# Changes to an antibody Fv against a Ramlibacter DUF3135 protein

The target was a DUF3135 domain-containing protein from Ramlibacter.

Target sequence: MDRMHPDVRARYRVLQQEADFALWRAREGNHEMRSRLQAALRNEGPAPADPELQELRRLEADAEAKYRELRDFLRAEFERVPVA

Starting Fv, numbered sequentially along each chain: VH: EVKLEESGGGLVQPGGSMKLSCAASGFTFSDYDMNWVRQSPEKGLEWVAEIGPKSKGSAIYYAESVKERFTILRDDSKSSVYLQMNSLRAEDTGIYYCSRDDNQPGPGSLFRMDVWGAGTTVTVSS VL: DIQMTQSPTSLSASVGETVTITCRTSENVLLFLTWYQQKQGKSPQVLVYNIFRLEDGVPSRFSGSGSGTQYSLKINSLQPEDFGTYYCQHDLLFPATFGGGTKLEIK

The two are predicted to dock like this:
């Protein structure tokens, strides 16, 4: 991390911001869905609908993909690049 | 049932060599990163080596403490990963686990060693 | 290398108590933080990955949290089967390093 070239550091920050935002969206959605499921178990509201659960899975998958891209970027920059 | 089974451990003198094997079953072995992790009372859990799937160029990584002494190998036709250990030292003593790391895209495939074998013990002692 | 420091090294607790185990890292490990449980004589098993996601089959009394350089595993309402050793691990950069472990014992 400390030996990161300024250009690489700038790109790292952009990728990190994108990944962090995607994670925040997924976690906010997860929190909302868990709250609604708990309320439904207490008969205090409807359970989440299938389209809402599918959207949460999409948000989670997006965050996962962005963090994988970020890790692959870091590994390529720090001499752990796979031999092709 | 996903399963990993290590073998090949035992007693060896310093400077000696030993080859560990790990047989996999219950999953598409060729899709996964495979690791060796060792455990000792002094150092706890210590990652040793990783070998990636063919689709990622079968990339190989080593811990600095074992680099140039250990060689990780995989044989997808036998669903097996191996660790050739040369120039063994007392500090290499421990339980050696193989594990898989699901580094593939998809649900629940995130960034963990989700399956471990039971381990095989290596003792380097004079 | 990214250093992983677990605290406490050991912890005694009674069934029904709530405990928290901490992992400090020398660098931000982003999402790539995993907690393992190891019972006596067994290999490690994943409990929590990606900081906060429970592995399938893990009871909801386990939870993970943290960001940056500090992460925690919380165990609510301890059960007899929860005693053992807990490890944190990062997998951001090579080498993937583990914390020193926290041994959780019955009081």
């Amino acid at each position: 991390m400390d030996r990161m070239h300024p250009d690489v550091r700038a790109r790292y920050r952009v990728l990190q911001q994108e990944a962090d935002f995607a994670l925040w969206r997924a976690r906010e959605g997860n929190h909302e869905m868990r709250s609604r499921l708990q309320a439904a178990l207490r008969n205090e509201g409807p359970a989440p609908a299938d389209p809402e659960l599918q959207e949460l899975r999409r948000l989670e998958a997006d965050a996962e993909a962005k963090y994988r891209e970020l890790r692959d970027f870091l590994r390529a920059e720090f001499e752990r690049v796979p031999v092709a | 049932e996903v399963k990993l089974e290590e073998s090949g451990g035992g007693l060896v003198q310093p400077g000696g060599s030993m080859k560990l094997s790990c047989a996999a079953s219950g999953f598409t072995f060729s899709d996964y990163d495979m690791n060796w992790v060792r455990q000792s009372p002094e150092k706890g859990l210590e990652w040793v080596a990783e070998i990636g799937p063919k689709s990622k160029g079968s990339a190989i990584y080593y811990a600095e403490s074992v680099k140039e002494r250990f060689t990780i190998l995989r044989d997808d036709s036998k669903s097996s990963v191996y660790l050739q250990m040369n120039s063994l030292r007392a500090e290499d003593t421990g339980i050696y686990y193989c594990s898989r790391d699901d580094n593939q895209p998809g649900p629940g495939s995130l960034f963990r060693m989700d399956v471990w074998g039971a381990g095989t013990t290596v003792t380097v002692s004079s | 290398d990214i250093q992983m420091t677990q605290s406490p090294t050991s912890l005694s607790a009674s069934v029904g108590e709530t405990v928290t185990i901490t992992c400090r890292t020398s660098e931000n490990v982003l999402l790539f933080l995993t907690w393992y449980q190891q019972k006596q004589g067994k290999s490690p098993q994943v409990l929590v990955y990606n900081i906060f996601r429970l592995e399938d089959g893990v009871p909801s009394r386990f939870s993970g949290s943290g960001s940056g350089t500090q992460y925690s595993l919380k165990i609510n309402s301890l059960q007899p089967e929860d005693f053992g050793t807990y490890y944190c691990q990062h997998d951001l950069l090579f080498p993937a390093t583990f914390g020193g472990g926290t041994k959780l014992e019955i009081k």

All structures were computed, so every effect on binding is a prediction rather than a measurement.

## Light-chain Leu30Tyr + Leu31Ile

Light-chain Leu30Tyr + Leu31Ile strengthened predicted binding. Tyr30 kept the leucine's packing against target Gln16, Tyr67 and Leu70 and added hydrogen bonds to Tyr12 and Gln16, while Ile31 stayed against target Leu23 and Tyr67. A ring tipped with a hydroxyl plausibly suited this partly polar patch, though neither change was tested alone. Both were carried forward.

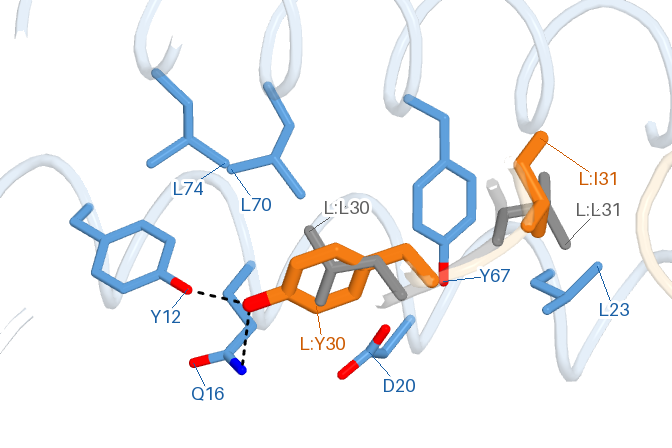
Light-chain Leu30Tyr + Leu31Ile, old side chains gray and new ones orange, with target Tyr12, Gln16, Leu23 and Tyr67 in blue. Each close-up shows one of several predicted models, with close polar atoms joined by dashes; the text follows the consensus of the predictions, so the two can differ.

## Light-chain Ile31Pro + Leu92Lys

Light-chain Ile31Pro + Leu92Lys was highly unfavorable for predicted binding and was dropped. No reliable complex emerged. Ile31 had rested on target Leu23 and Tyr67, and Leu92 on target Arg71 and Leu74. Proline may have distorted CDR-L1, or the nearby arginines may have repelled lysine.

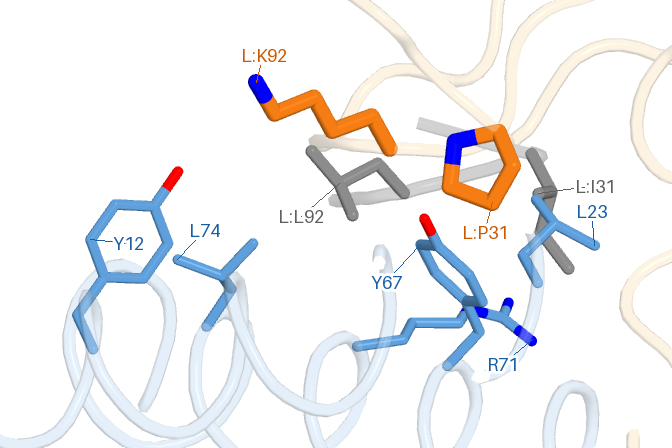
Light-chain Ile31Pro + Leu92Lys with target Leu23, Tyr67, Arg71 and Leu74.

## Light-chain Phe32Tyr + Leu93His

Introduced into the best design so far, light-chain Phe32Tyr + Leu93His produced a large loss in computed binding. The candidate could not be placed with confidence and was set aside. Phe32 had lain against target Tyr67 and Arg71, and Leu93 against target Leu74 and Arg75. Burying a polar group at either site may have been costly.

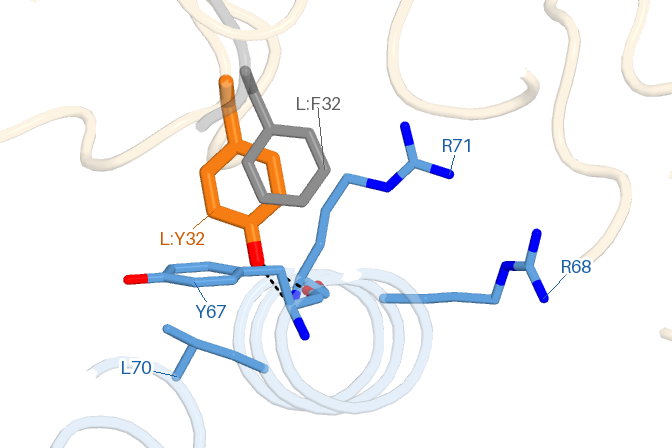
Light-chain Phe32Tyr among target Tyr67, Arg68, Leu70 and Arg71.

## Light-chain Tyr30Ser + Leu92Trp

Following light-chain Tyr30Ser + Leu92Trp, the complex showed severely impaired predicted binding, and its geometry became uncertain. Serine was probably too short to reach target Tyr12 and Gln16, and tryptophan may have crowded target Arg71 and Leu74. Neither was kept.

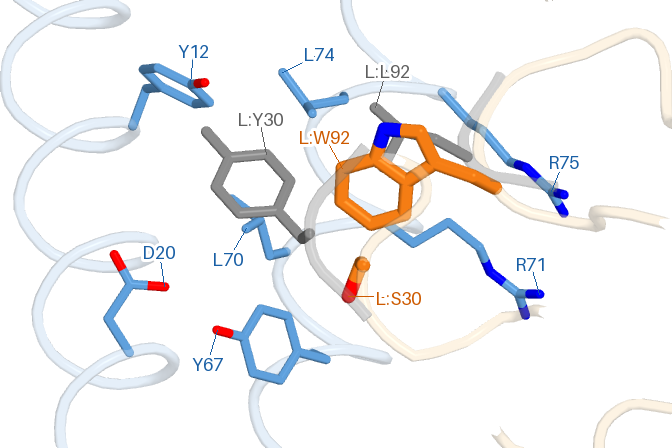
Light-chain Tyr30Ser + Leu92Trp with target Tyr12, Tyr67, Arg71 and Leu74.

## Heavy-chain Pro107Glu + light-chain Leu93Asn

Heavy-chain Pro107Glu + light-chain Leu93Asn sharply reduced predicted affinity and was discarded. There was no dependable structure to inspect. Pro107 had only grazed target Ala61 but may have shaped CDR-H3, while asparagine was probably a poor substitute for leucine against target Leu74 and Arg75.

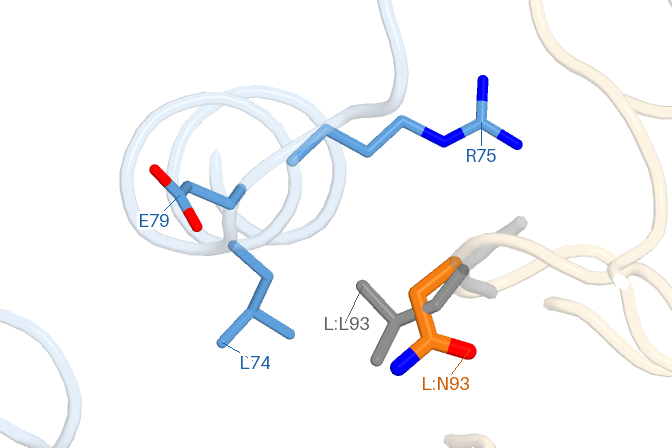
Light-chain Leu93Asn beside target Leu74, Arg75 and Glu79.

## Light-chain Phe52Arg + Phe94Tyr

Light-chain Phe52Arg + Phe94Tyr greatly weakened modeled binding, gave no trustworthy arrangement and was rejected. Phe52 had leaned on target Arg27, so an arginine there may have met charge repulsion. Tyrosine at 94 was the milder change, preserving the ring that had contacted target Arg75.

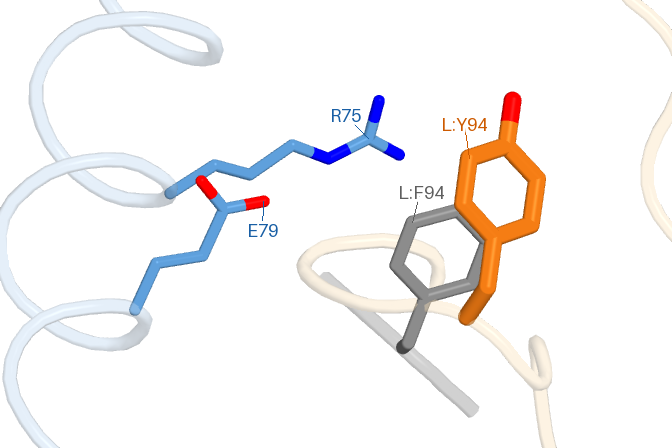
Light-chain Phe94Tyr near target Arg75 and Glu79.

## Light-chain Phe52Tyr + Asp91Asn

Light-chain Phe52Tyr + Asp91Asn was roughly neutral for predicted binding and was not adopted. Tyr52 touched target Leu23 in addition to Arg27. Asn91 gave up the salt bridges to target Arg71 and Arg75 but retained backbone hydrogen bonds to both. The two effects may have been small or may have canceled.

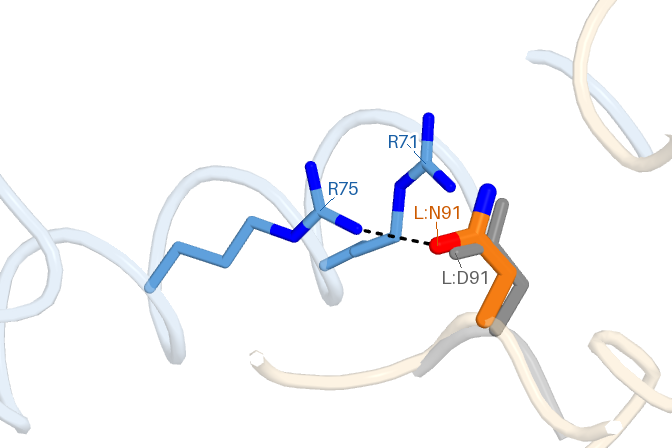
Light-chain Asp91Asn with target Arg71 and Arg75.

## Heavy-chain Ser109Ile

In the best design so far, heavy-chain Ser109Ile produced a loss in predicted binding. Serine had only brushed target Glu64 and Arg68. Isoleucine packed against target Ala63 and Glu64, but the salt bridge from light-chain Arg53 to Glu64 disappeared. Nonpolar bulk beside that carboxylate apparently cost more than it returned, and serine stayed.

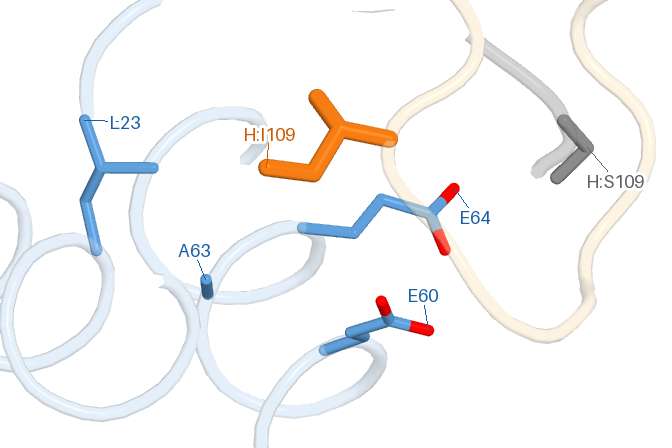
Heavy-chain Ser109Ile near target Glu60, Ala63 and Glu64, with the old binder superimposed on the new pose.

## Light-chain Leu93Pro

After light-chain Leu93Pro, computed binding was badly impaired, with no credible placement on the target. This single change showed that position 93 was sensitive in itself. Proline probably sacrificed packing against target Leu74 and Arg75, and may also have bent CDR-L3. Leucine was retained.

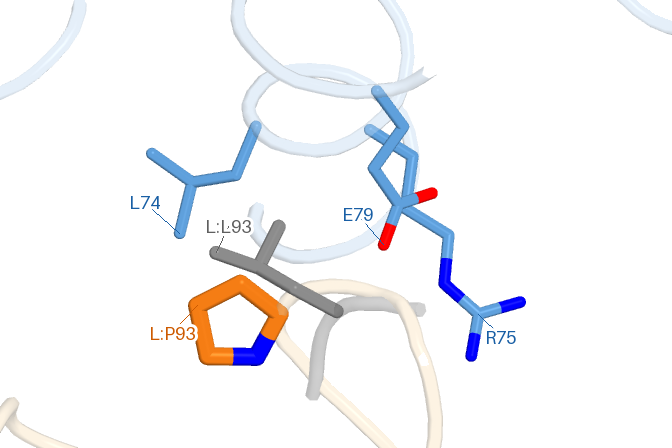
Light-chain Leu93Pro superimposed on the earlier design's pose, with target Leu74, Arg75 and Glu79.

## Light-chain Leu93Phe

Light-chain Leu93Phe was predicted to reduce affinity and was not kept. The ring preserved contact with target Leu74 and Arg75 and reached Glu79. Elsewhere, light-chain Tyr30 gained contact with target Leu74 but lost its hydrogen bond to Gln16, and heavy-chain Gly108 lost its backbone hydrogen bond to target Glu64. The larger side chain may have shifted the whole interface.

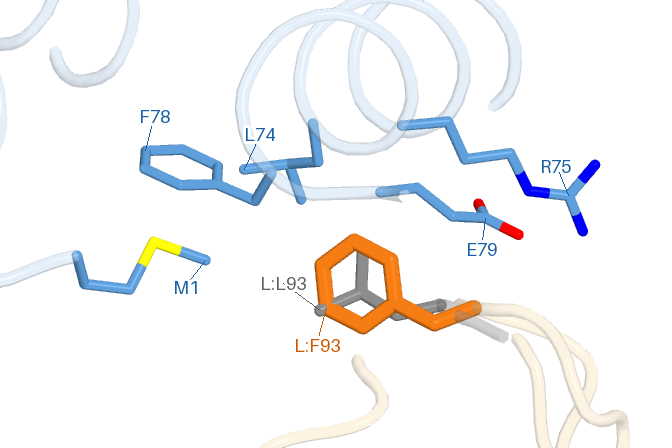
Light-chain Leu93Phe among target Leu74, Arg75, Phe78 and Glu79.

## Heavy-chain Asn103Asp

Heavy-chain Asn103Asp strengthened predicted binding and was carried forward. Hydrogen bonds to target Arg68 and Arg71 became salt bridges, while the backbone hydrogen bond to Arg68 remained. Because aspartate has nearly the shape of asparagine, the gain most likely came from placing a negative charge beside the arginines.

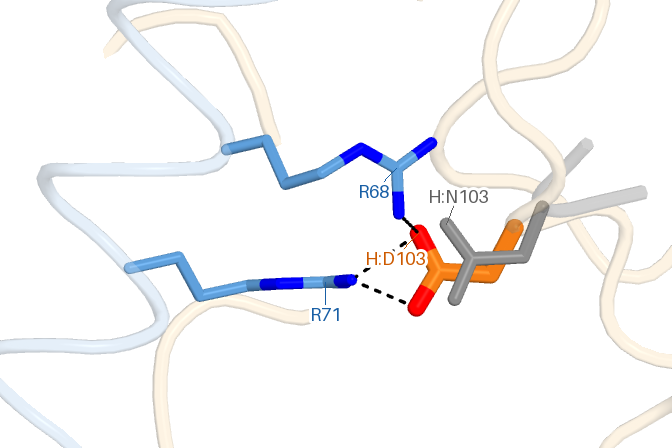
Heavy-chain Asn103Asp with target Arg68 and Arg71.

## Light-chain Ile31Tyr + Arg53Pro

The computed effect of light-chain Ile31Tyr + Arg53Pro was strongly unfavorable, and the candidate, lacking a well-defined complex, was dropped. Tyrosine may have been too large for the space by target Leu23 and Tyr67. Proline removed the charge that had paired with target Glu64 and may have strained CDR-L2.

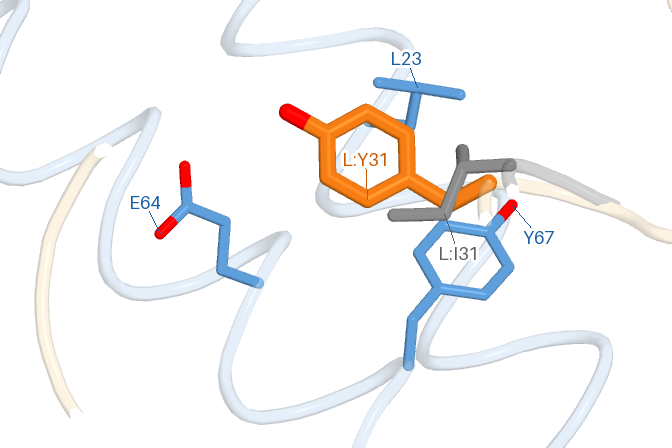
Light-chain Ile31Tyr near target Leu23, Glu64 and Tyr67.

## Heavy-chain Gly57Tyr + light-chain Phe32Tyr

Added to the best design so far, heavy-chain Gly57Tyr + light-chain Phe32Tyr caused a large predicted loss in binding and was rejected. No convincing structure resulted. Gly57 had scarcely met target Ala84, whereas Phe32 had sat against target Tyr67 and Arg71. A second failure involving Tyr32 cast suspicion on its hydroxyl, although that change was never isolated.

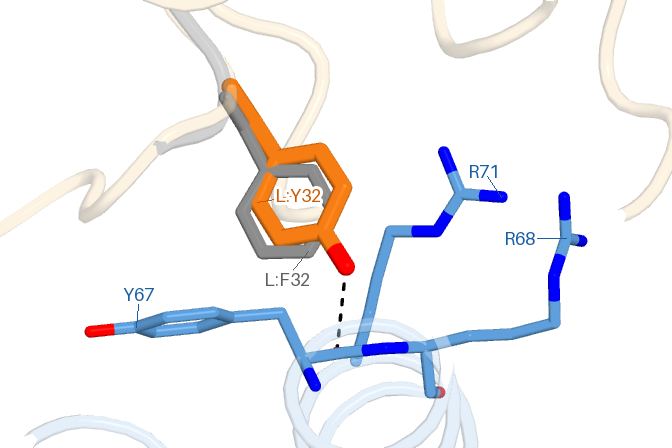
Light-chain Phe32Tyr beside target Tyr67, Arg68 and Arg71.

## Light-chain Asp91Asn + Ala96Ile

Following light-chain Asp91Asn + Ala96Ile, the complex showed improved predicted binding, and both changes were kept. Asn91 again held the backbone hydrogen bonds to target Arg71 and Arg75 without the salt bridges. Position 96 made no lasting target contact before or after, and heavy-chain Leu110 lost its packing against target Glu64. These contacts did not explain the gain.

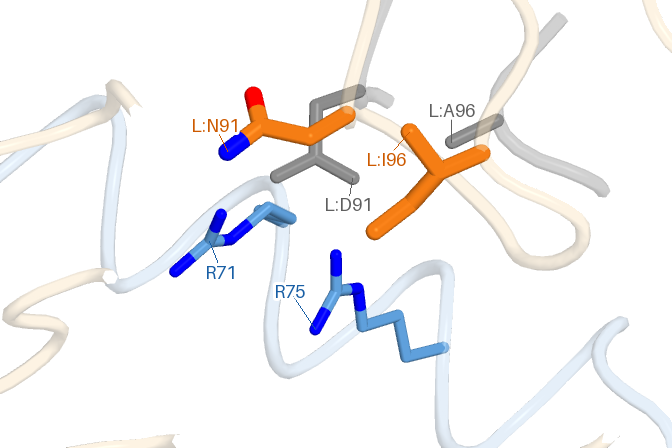
Light-chain Asp91Asn + Ala96Ile with target Arg71 and Arg75.

## Heavy-chain Asp103Asn + light-chain Tyr30Leu

Heavy-chain Asp103Asn + light-chain Tyr30Leu, a double reversion, lowered predicted affinity and was discarded. Asn103 still hydrogen-bonded to target Arg68, but the salt bridges were gone. Leu30 packed against target Tyr12, Gln16 and Leu70 without tyrosine's hydrogen bonds or its contact with Tyr67. The result supported the value of these polar interactions without separating their contributions.

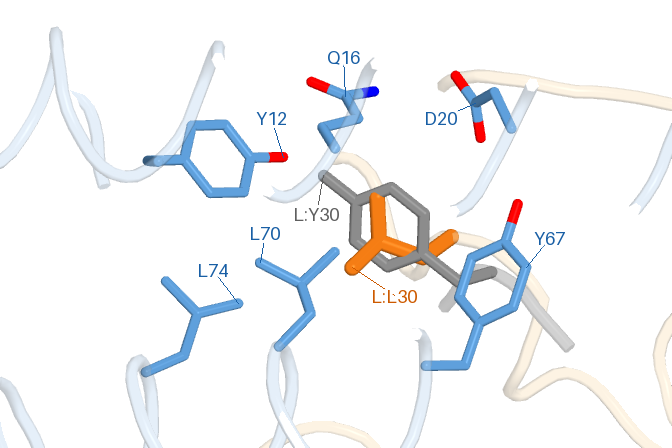
Light-chain Tyr30Leu among target Tyr12, Gln16, Tyr67 and Leu70.

## Heavy-chain Leu110Arg + light-chain Phe52Tyr

Heavy-chain Leu110Arg + light-chain Phe52Tyr strengthened modeled binding and was carried forward. Tyr52 stayed on target Arg27, exchanged Leu23 for Asn30 and hydrogen-bonded to Glu60. Light-chain Arg53 gained packing against target Glu60, and light-chain Gly66 a backbone hydrogen bond to target Arg27. This polar network may have helped, but Tyr52 had also appeared in a neutral pair. Arg110, which like the leucine had no persistent target contact, could have contributed indirectly.

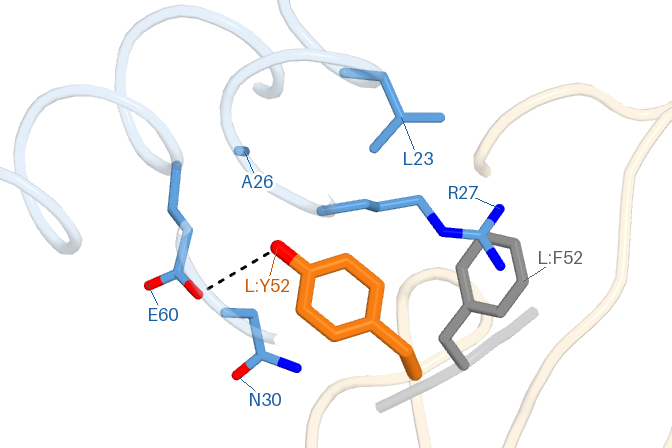
Light-chain Phe52Tyr with target Leu23, Arg27, Asn30 and Glu60.

## Light-chain Ile51Arg + Phe94Asp

Light-chain Ile51Arg + Phe94Asp was highly unfavorable for predicted binding and was set aside. Asp94 lost the ring's contact with target Arg75 and lay against Glu79, where like charges probably repelled. Position 51 remained marginal to the interface, but neighboring Tyr52 lost its hydrogen bond to target Glu60. New heavy-chain contacts with target Val83 evidently did not compensate.

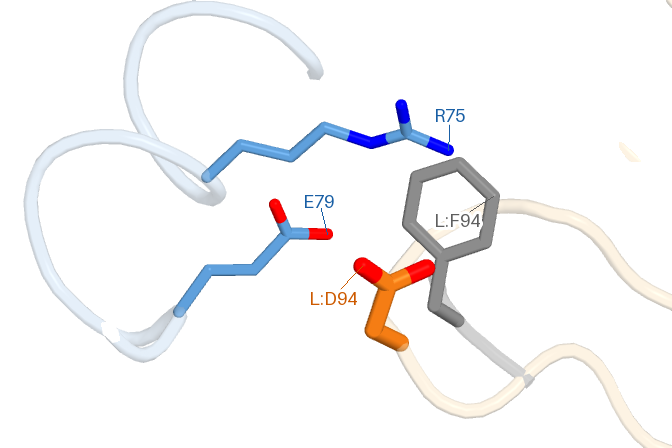
Light-chain Phe94Asp beside target Arg75 and Glu79.

## Light-chain Phe94Tyr

Introduced alone into the best design so far, light-chain Phe94Tyr left predicted binding about the same and was not adopted. The ring stayed on target Arg75 and added a hydrogen bond to it, while heavy-chain Gly108 lost its backbone hydrogen bond to target Glu64. This tolerance suggested that Phe52Arg had driven the earlier paired loss, though the background had since changed.

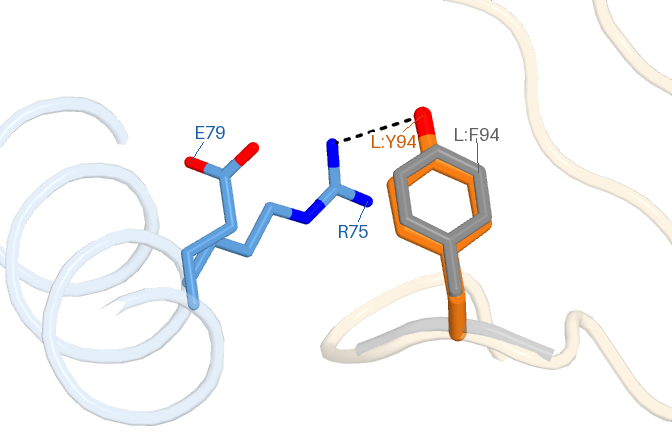
Light-chain Phe94Tyr with target Arg75 and Glu79.

## The resulting design

The best design overall combined heavy-chain Asn103Asp + Leu110Arg with light-chain Leu30Tyr + Leu31Ile + Phe52Tyr + Asp91Asn + Ala96Ile. It was predicted to bind far better than the starting Fv, through a confidently modeled interface on the target's helices.

Final sequence: VH: EVKLEESGGGLVQPGGSMKLSCAASGFTFSDYDMNWVRQSPEKGLEWVAEIGPKSKGSAIYYAESVKERFTILRDDSKSSVYLQMNSLRAEDTGIYYCSRDDDQPGPGSRFRMDVWGAGTTVTVSS VL: DIQMTQSPTSLSASVGETVTITCRTSENVYIFLTWYQQKQGKSPQVLVYNIYRLEDGVPSRFSGSGSGTQYSLKINSLQPEDFGTYYCQHNLLFPITFGGGTKLEIK

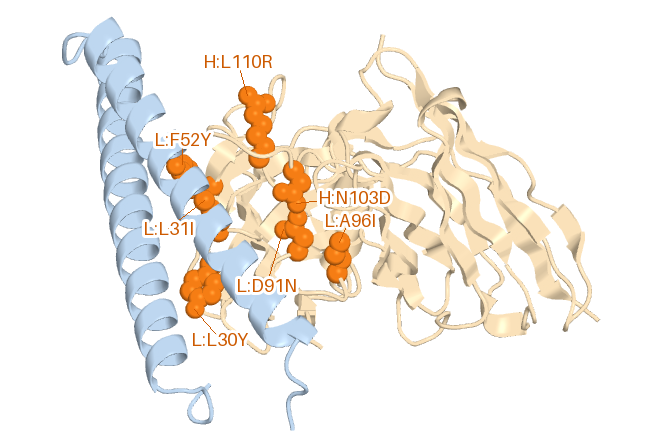
The final complex, with the target pale blue, the binder pale orange and side chains that differ from the start as orange spheres.

## What the target wants from a binder

The predictions favored a binder built around target Arg68, Arg71 and Arg75. The clearest gain came from a carboxylate at heavy-chain 103, whereas the charge at light-chain 91 was dispensable. Backbone hydrogen bonds from CDR-H3 and CDR-L3 also engaged these arginines, as did aromatic rings at heavy-chain 111 and light-chain 32 and 94, the last accepting phenylalanine or tyrosine.

Against target Leu23, Tyr67 and Leu74, the models preferred medium-sized aliphatic side chains at light-chain 31, 92 and 93. Every candidate that replaced Leu93 fared worse. The more polar surroundings suited hydrogen-bonding tyrosines at light-chain 30 and 52, each adopted as part of a pair, and a positive charge at light-chain 53 facing target Glu60 and Glu64.

The predictions argued against proline or extra bulk at light-chain 93 and isoleucine at heavy-chain 109. Less directly, paired changes warned against polar groups in the nonpolar contacts, and against like charges at light-chain 52 beside target Arg27 or at light-chain 94 beside target Glu79.